User: The target is a YgjP-like metallopeptidase domain-containing protein from Gammaproteobacteria: MFDRRLHALLEQTLWVADEPPLRIQTMQTQWGSCSPNGRITLNPHLVKTPRECIDYVILHELCHIAEHNHSERFYRLLTQVMPHWEKVKARLDGMAALVLSGLPKLDND

The starting minibinder is: MTPKQLLRDFVERLSAEEAEAMLRLQRRADRLNRRLAAEMRRELRARGVPPGSAEARAWLRLFAVGEQFLLGFRPLAERRIRRARAQ

Structure prediction before any mutation:
């Protein structure tokens, strides 16, 4: 259901003018990524995590459409759309070993 | 009607000349907003307000709200201008 979550979260991200291309692909070191041209890639193993963690990863990658680096602007935008994101990130990081062997943490920060 | 749809509708009603003028204003406003956010963070630090505190987050949130509008306007205006130039 990544498409449904993406559509719902796009309403909160004014800086994203058009729905970005979405690709589902297994990644060994990341839960998600954003290409320089704005394509969002999500790890299918993310479905094993709570909806809030899925939302966090999508919002994180949507912030990369505005800021390629983890700048102060990046975190201001992320905090605006998900004020409690730090707790969600911590939860997701703690689940990495529980979700599957070899599945990496989200590559942010 | 969502804020994003309202912004799209507004930009589509602009002439290309209006969109260009507003885009120039958007660039200047974005630079000012980034400067003000940086200055506010320095002032909070000088006053001893913890960076993760509710007070610090509330102040910096004001700049994030402004940033969302400025960042949302730019790609729509650029697209409007490109469409006009392609005709």
């Amino acid at each position: 259901m990544f498409d449904r979550r993406l559509h719902a979260l796009l309403e909160q991200t004014l800086w994203v003018a058009d729905e970005p291309p979405l690709r589902i692909q297994t990644m060994q070191t990341q839960w998600g990524s954003c290409s320089p041209n704005g394509r969002i890639t999500l790890n299918p193993h993310l479905v094993k995590t709570p909806r809030e963690c899925i939302d966090y990863v999508i919002l994180h990658e949507l912030c990369h459409i505005a800021e390629h680096n983890h700048s102060e602007r990046f975190y201001r935008l992320l905090t605006q759309v998900m004020p409690h994101w730090e707790k969600v990130k911590a939860r997701l990081d703690g689940m990495a070993a529980l979700v599957l062997s070899g599945l990496p943490k989200l590559d942010n920060d | 009607m969502t804020p994003k749809q309202l912004l799209r509708d507004f930009v589509e009603r602009l002439s290309a000349e209006e969109a260009e003028a507003m885009l120039r204003l958007q660039r200047r406003a974005d630079r000012l907003n980034r400067r003000l956010a940086a200055e506010m963070r320095r002032e909070l630090r000088a006053r001893g307000v913890p960076p993760g505190s509710a007070e610090a987050r509330a102040w910096l949130r004001l700049f994030a709200v402004g940033e969302q509008f400025l960042l949302g306007f730019r790609p729509l205006a650029e697209r409007r201008i490109r469409r006009a130039r392609a005709q």

Where do they meet?

Model: Three binder helices meet a site centred on target residues Leu10 to Asp18, mostly loop, and a target helix bearing Glu72, Arg73, Arg76 and Leu77. All structures and outcomes here are computed, not measured. Each candidate is compared with the template, the best design so far.

User: What does Leu60→Trp in helix 3 do?

Model: It leaves predicted stability about the same. Leucine only grazes target Arg76, whereas tryptophan rests against it, as does binder Phe63 now. Binder Arg34, however, loses its packing with target Arg73. The template stays.

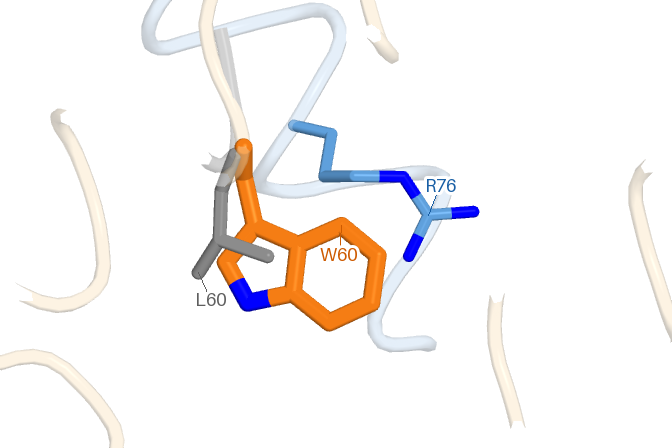
Leu60→Trp beside target Arg76, with the old side chain gray, the new one orange and target residues blue. Only one of the repeated predictions is pictured each time, with dashes for its possible hydrogen bonds; the description keeps to bonds found in a majority of the models.

User: And Pro3→Asp/Arg61→Ala, in helices 1 and 3?

Model: The pair is predicted to destabilize the complex and is dropped. The original residues only brush target Leu14 and Gln80, respectively, and the candidate cannot be placed reliably, so the contacts offer little explanation.

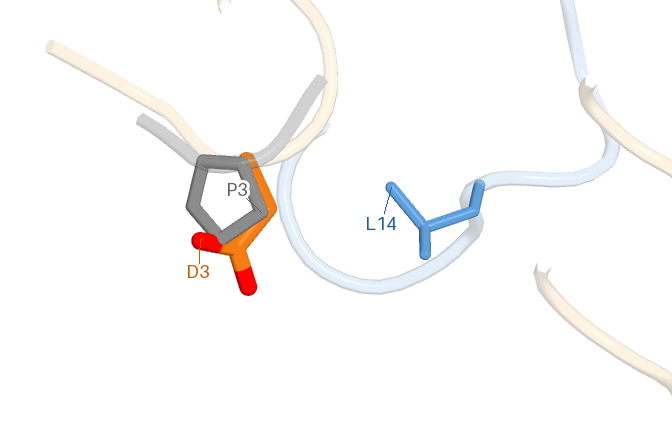
Pro3→Asp beside target Leu14.

User: What about Glu67→Ala/Phe69→Trp in helix 3?

Model: Destabilization is predicted, with no dependable bound structure, so the template stands. Alanine cannot keep the glutamate's salt bridges to target Arg73 and Arg76, a plausible cost, though the larger ring near target Leu14 may also matter.

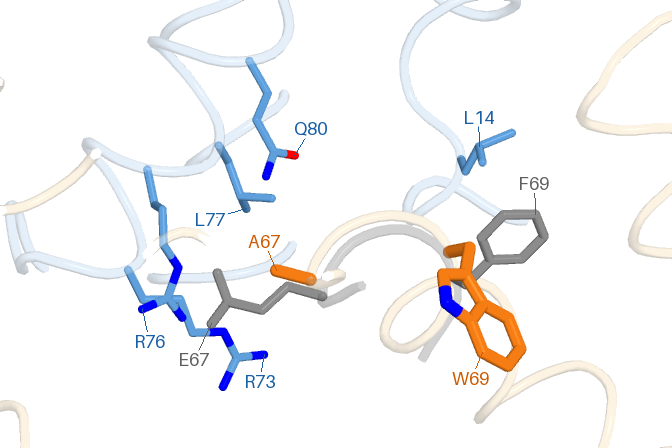
Glu67→Ala/Phe69→Trp among target Leu14, Arg73, Arg76, Leu77 and Gln80.

User: How does Arg34→Gln in helix 2 fare?

Model: It is predicted to stabilize the complex and becomes the template. Arginine holds a positive charge close to target Arg73. Neutral glutamine keeps the contact, presumably without the repulsion.

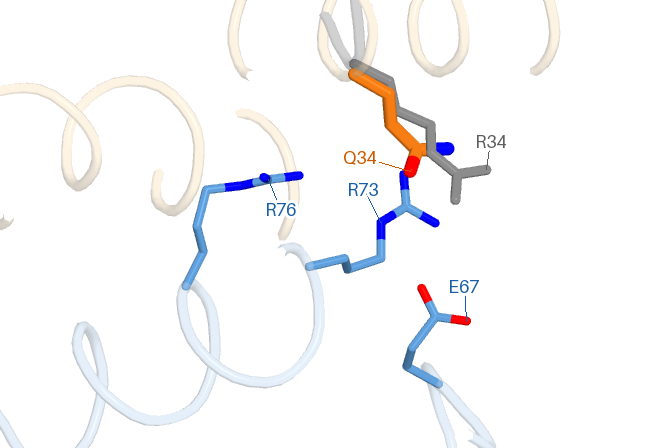
Arg34→Gln near target Arg73 and Arg76.

User: What about Arg8→Tyr/Gln34→Trp, in helices 1 and 2?

Model: This candidate is predicted to destabilize the complex greatly and is discarded. Its geometry is uncertain, but tyrosine may forfeit the arginine's hydrogen bond to the target Ala17 backbone, and tryptophan may crowd target Arg73.

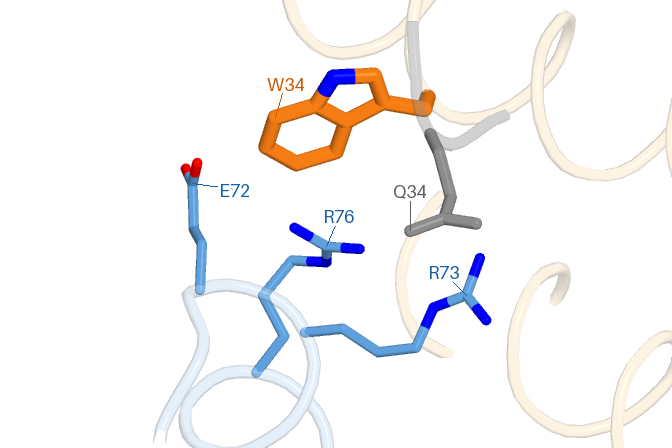
Gln34→Trp near target Glu72, Arg73 and Arg76.

User: And Gln68→Phe in helix 3?

Model: A large destabilization is predicted, so glutamine stays. It lies against target Leu14 and Trp15 and hydrogen-bonds to that leucine's backbone. No trustworthy arrangement emerges for phenylalanine, whose rigid ring may not fit.

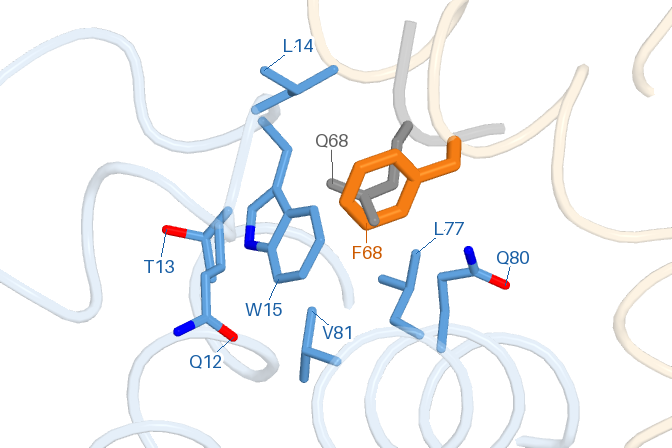
Gln68→Phe among target Leu14, Trp15, Leu77 and Gln80.

User: What comes of Ala37→Leu/Arg41→His in helix 2?

Model: Together they are predicted to destabilize the complex severely, and neither is kept. In the template, the alanine meets target Arg76 and the arginine forms a salt bridge with target Glu72. Crowding or a lost charge pair could be responsible, but the new placement is unresolved.

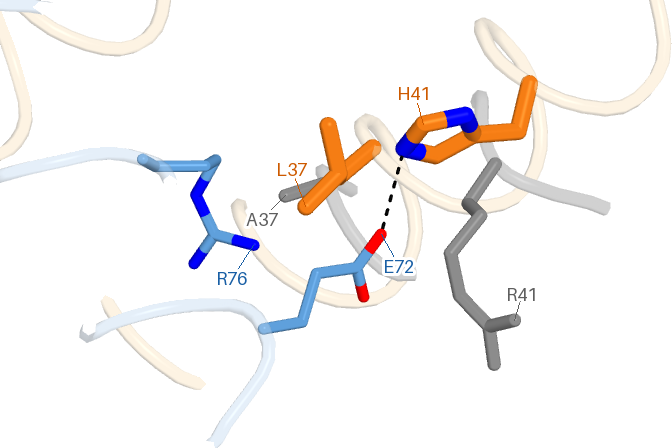
Ala37→Leu/Arg41→His beside target Glu72 and Arg76.

User: And Ala37→Phe alone?

Model: It is predicted to destabilize the complex, so alanine remains. The bound structure is again uncertain, but both candidates are consistent with limited room beside target Arg76.

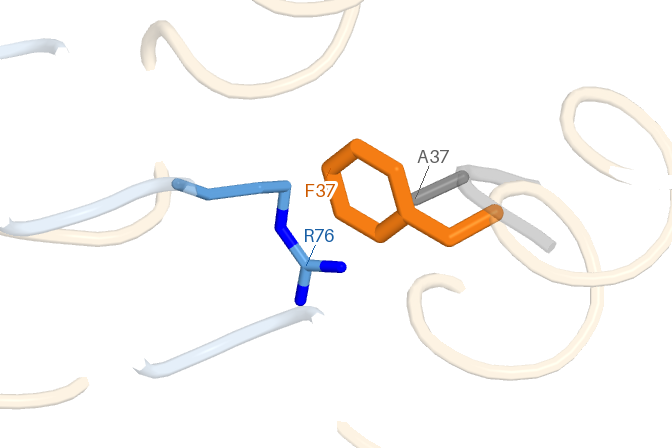
Ala37→Phe beside target Arg76.

User: What about Arg41→Tyr alone?

Model: Predicted stability is essentially unchanged, and the template stays. Tyrosine gives up the salt bridge but still touches target Glu72, while both it and binder Gln34 gain hydrogen bonds to target Arg76. These may offset the losses, which include binder Arg57's bond to the target Pro83 backbone.

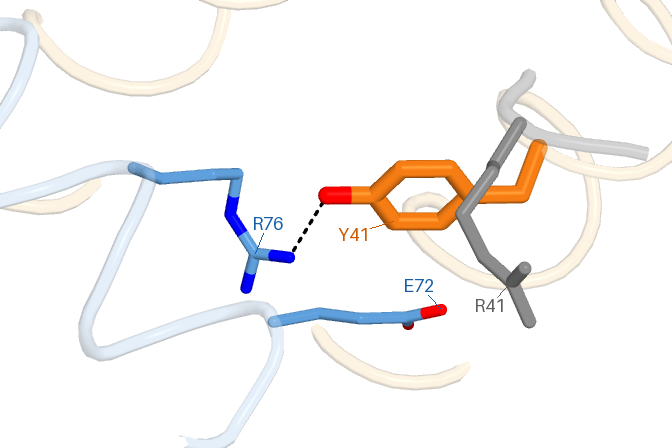
Arg41→Tyr beside target Glu72 and Arg76.

User: How about Ala64→Pro/Leu71→Phe in helix 3?

Model: The pair is predicted to destabilize the complex sharply and is set aside, without a reliable structure. The alanine sits against target Arg76 and Gln80, the leucine against target Trp15, Arg73 and Leu77. Proline may distort the helix, and phenylalanine may overfill the leucine's space.

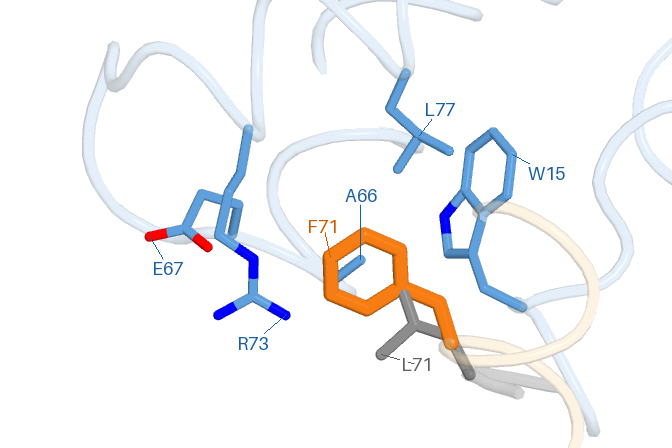
Leu71→Phe among target Trp15, Arg73 and Leu77.

User: What does Gln68→Met do?

Model: This substitution is predicted to stabilize the complex and is carried forward. Methionine loses the backbone hydrogen bond but stays against target Leu14 and Trp15 and also reaches target Gln80. A flexible, nonpolar chain seems to fit where phenylalanine's ring does not. Elsewhere, binder Leu76 loses contact with target Ala17.

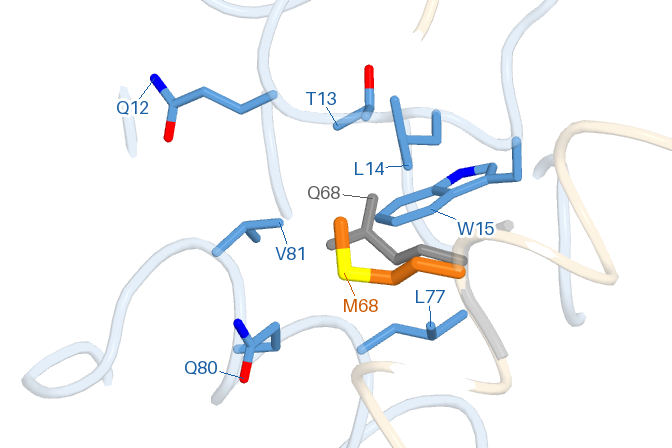
Gln68→Met among target Leu14, Trp15, Leu77 and Gln80.

User: And Leu60→Trp/Pro75→Ala, both in helix 3?

Model: Stabilization is predicted, making this the template. Binder Trp60 and Phe63 settle against target Arg76, and position 75 shifts from target Ala17 to Trp15. Binder Leu76 regains target Ala17, while binder Leu71 loses target Trp15. Tryptophan alone makes little difference in the starting design, so removing a helical proline may help, but that substitution is not tested separately.

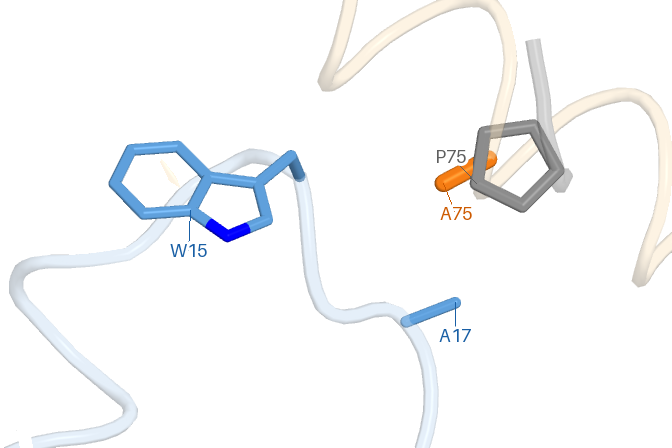
Pro75→Ala beside target Trp15 and Ala17.

User: What about Gln26→Glu/Val65→Ile, in helices 2 and 3?

Model: They are predicted to stabilize the complex, and both are kept. Before and after, position 26 has no persistent target contact and position 65 only skims target Gln80. A salt bridge appears between binder Arg83 and target Asp18, so the effect may be indirect.

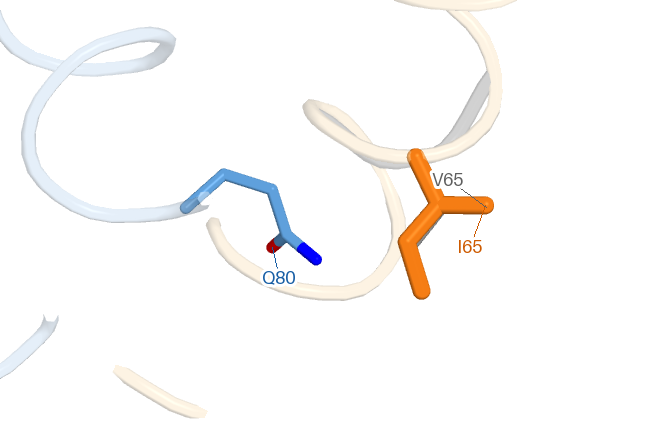
Val65→Ile beside target Gln80.

User: How does Arg74→Lys in helix 3 fare?

Model: It is predicted to destabilize the complex, so arginine stays. Lysine avoids a close like charge, target Arg73, but losses elsewhere may outweigh that relief: binder Leu71 leaves that same arginine, binder Arg79 loses its bond to the target Ala17 backbone, and binder Arg83 loses its salt bridge.

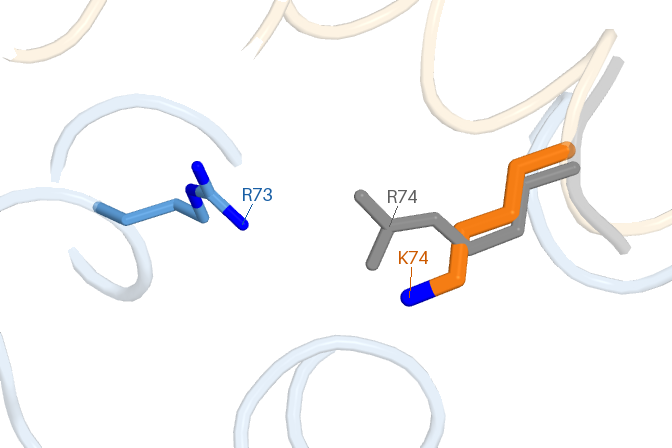
Arg74→Lys beside target Arg73.

User: And Leu71→Ile?

Model: Strong destabilization is predicted, and leucine is retained. Isoleucine still meets target Arg73 and Leu77 and adds Trp15, yet binder Phe69 loses target Leu14, and the same binder Arg79 and Arg83 bonds vanish. Branching nearer the backbone may shift how the helix sits.

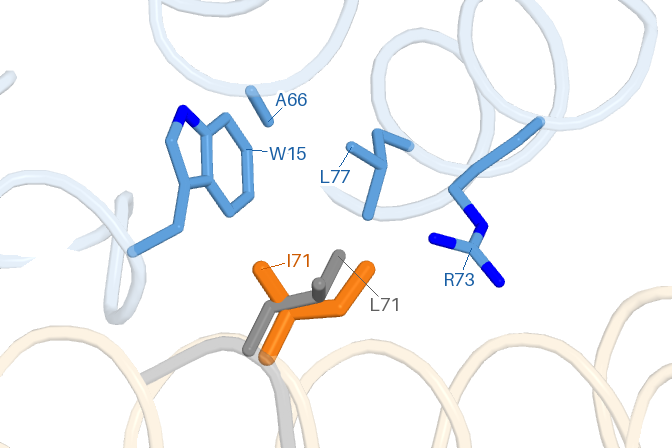
Leu71→Ile among target Trp15, Ala66, Arg73 and Leu77.

User: What comes of Leu25→Glu/Met40→Lys in helix 2?

Model: This candidate is predicted to stabilize the complex and becomes the template. Neither position holds a lasting target contact before or after, and binder Arg79 loses its packing against target Ala17, so the contacts do not explain the gain.

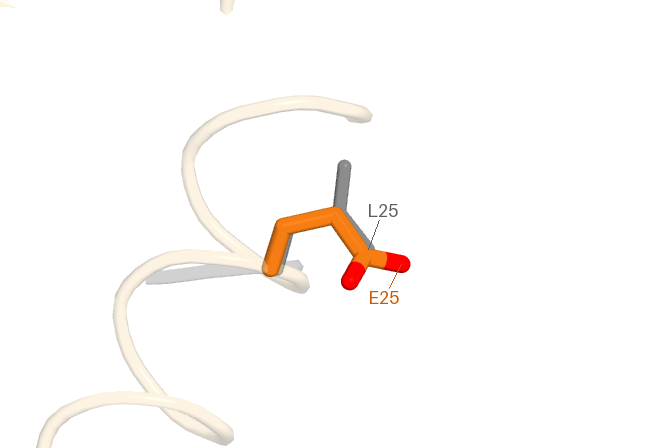
Leu25→Glu, with no target residue close enough to draw.

User: And Arg41→Phe/Ala75→Ser, in helices 2 and 3?

Model: The pair is predicted to destabilize the complex, so the template stands. Binder Arg41 by now only grazes target Glu72, and phenylalanine there finds no lasting partner. Where the alanine brushes target Trp15 and Ala17, serine hydrogen-bonds to that tryptophan's backbone. Binder Gln34 gains packing with target Arg73, but binder Phe63 comes away from target Arg76. The losses may outweigh the gains, though neither substitution can be singled out.

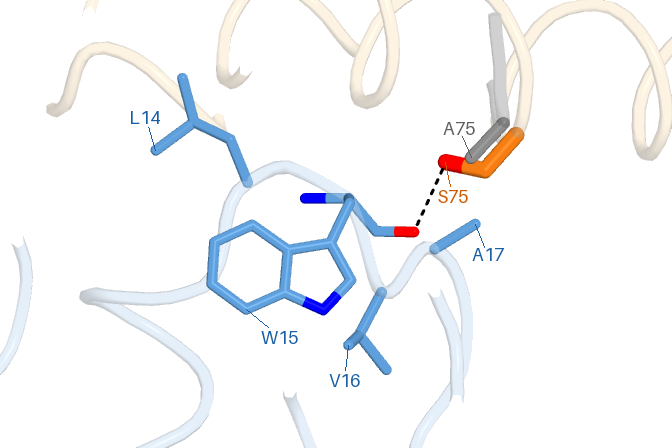
Ala75→Ser beside target Leu14, Trp15, Val16 and Ala17.

User: Which design is best overall?

Model: The current template, with a confidently modelled interface and a complex predicted to be far more stable than at the start. It carries Leu25→Glu/Gln26→Glu/Arg34→Gln/Met40→Lys/Leu60→Trp/Val65→Ile/Gln68→Met/Pro75→Ala.

Its sequence is: MTPKQLLRDFVERLSAEEAEAMLREERRADRLNQRLAAEKRRELRARGVPPGSAEARAWWRLFAIGEMFLLGFRALAERRIRRARAQ

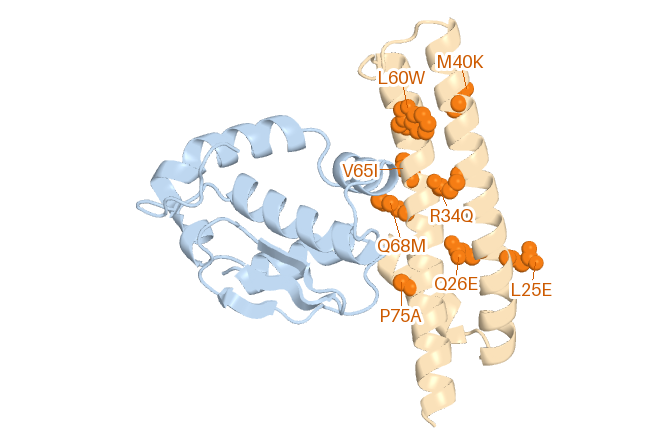
The whole final complex, with the target pale blue, the binder pale orange and side chains that differ from the start as orange spheres.

User: What does this target want from a binder?

Model: Around target Arg73 and Arg76, the predictions favor acidic partners at binder positions 30 and 67 and neutral glutamine at 34, with binder Trp60, Phe63 and Ala64 lining target Arg76. At the nonpolar patch of target Leu14, Trp15 and Leu77, they favor a flexible binder Met68 alongside Phe69 and Leu71. Binder Lys4 and Arg79 donate hydrogen bonds to the target backbone, and binder Arg79 and Arg83 pair with target Asp18.

In the binder, the predictions disfavor arginine at 34, phenylalanine at 37 or 68, and even the conservative Leu71→Ile and Arg74→Lys. Proline at 64 and removal of the acid at 67 also look risky, though that evidence comes only from paired substitutions.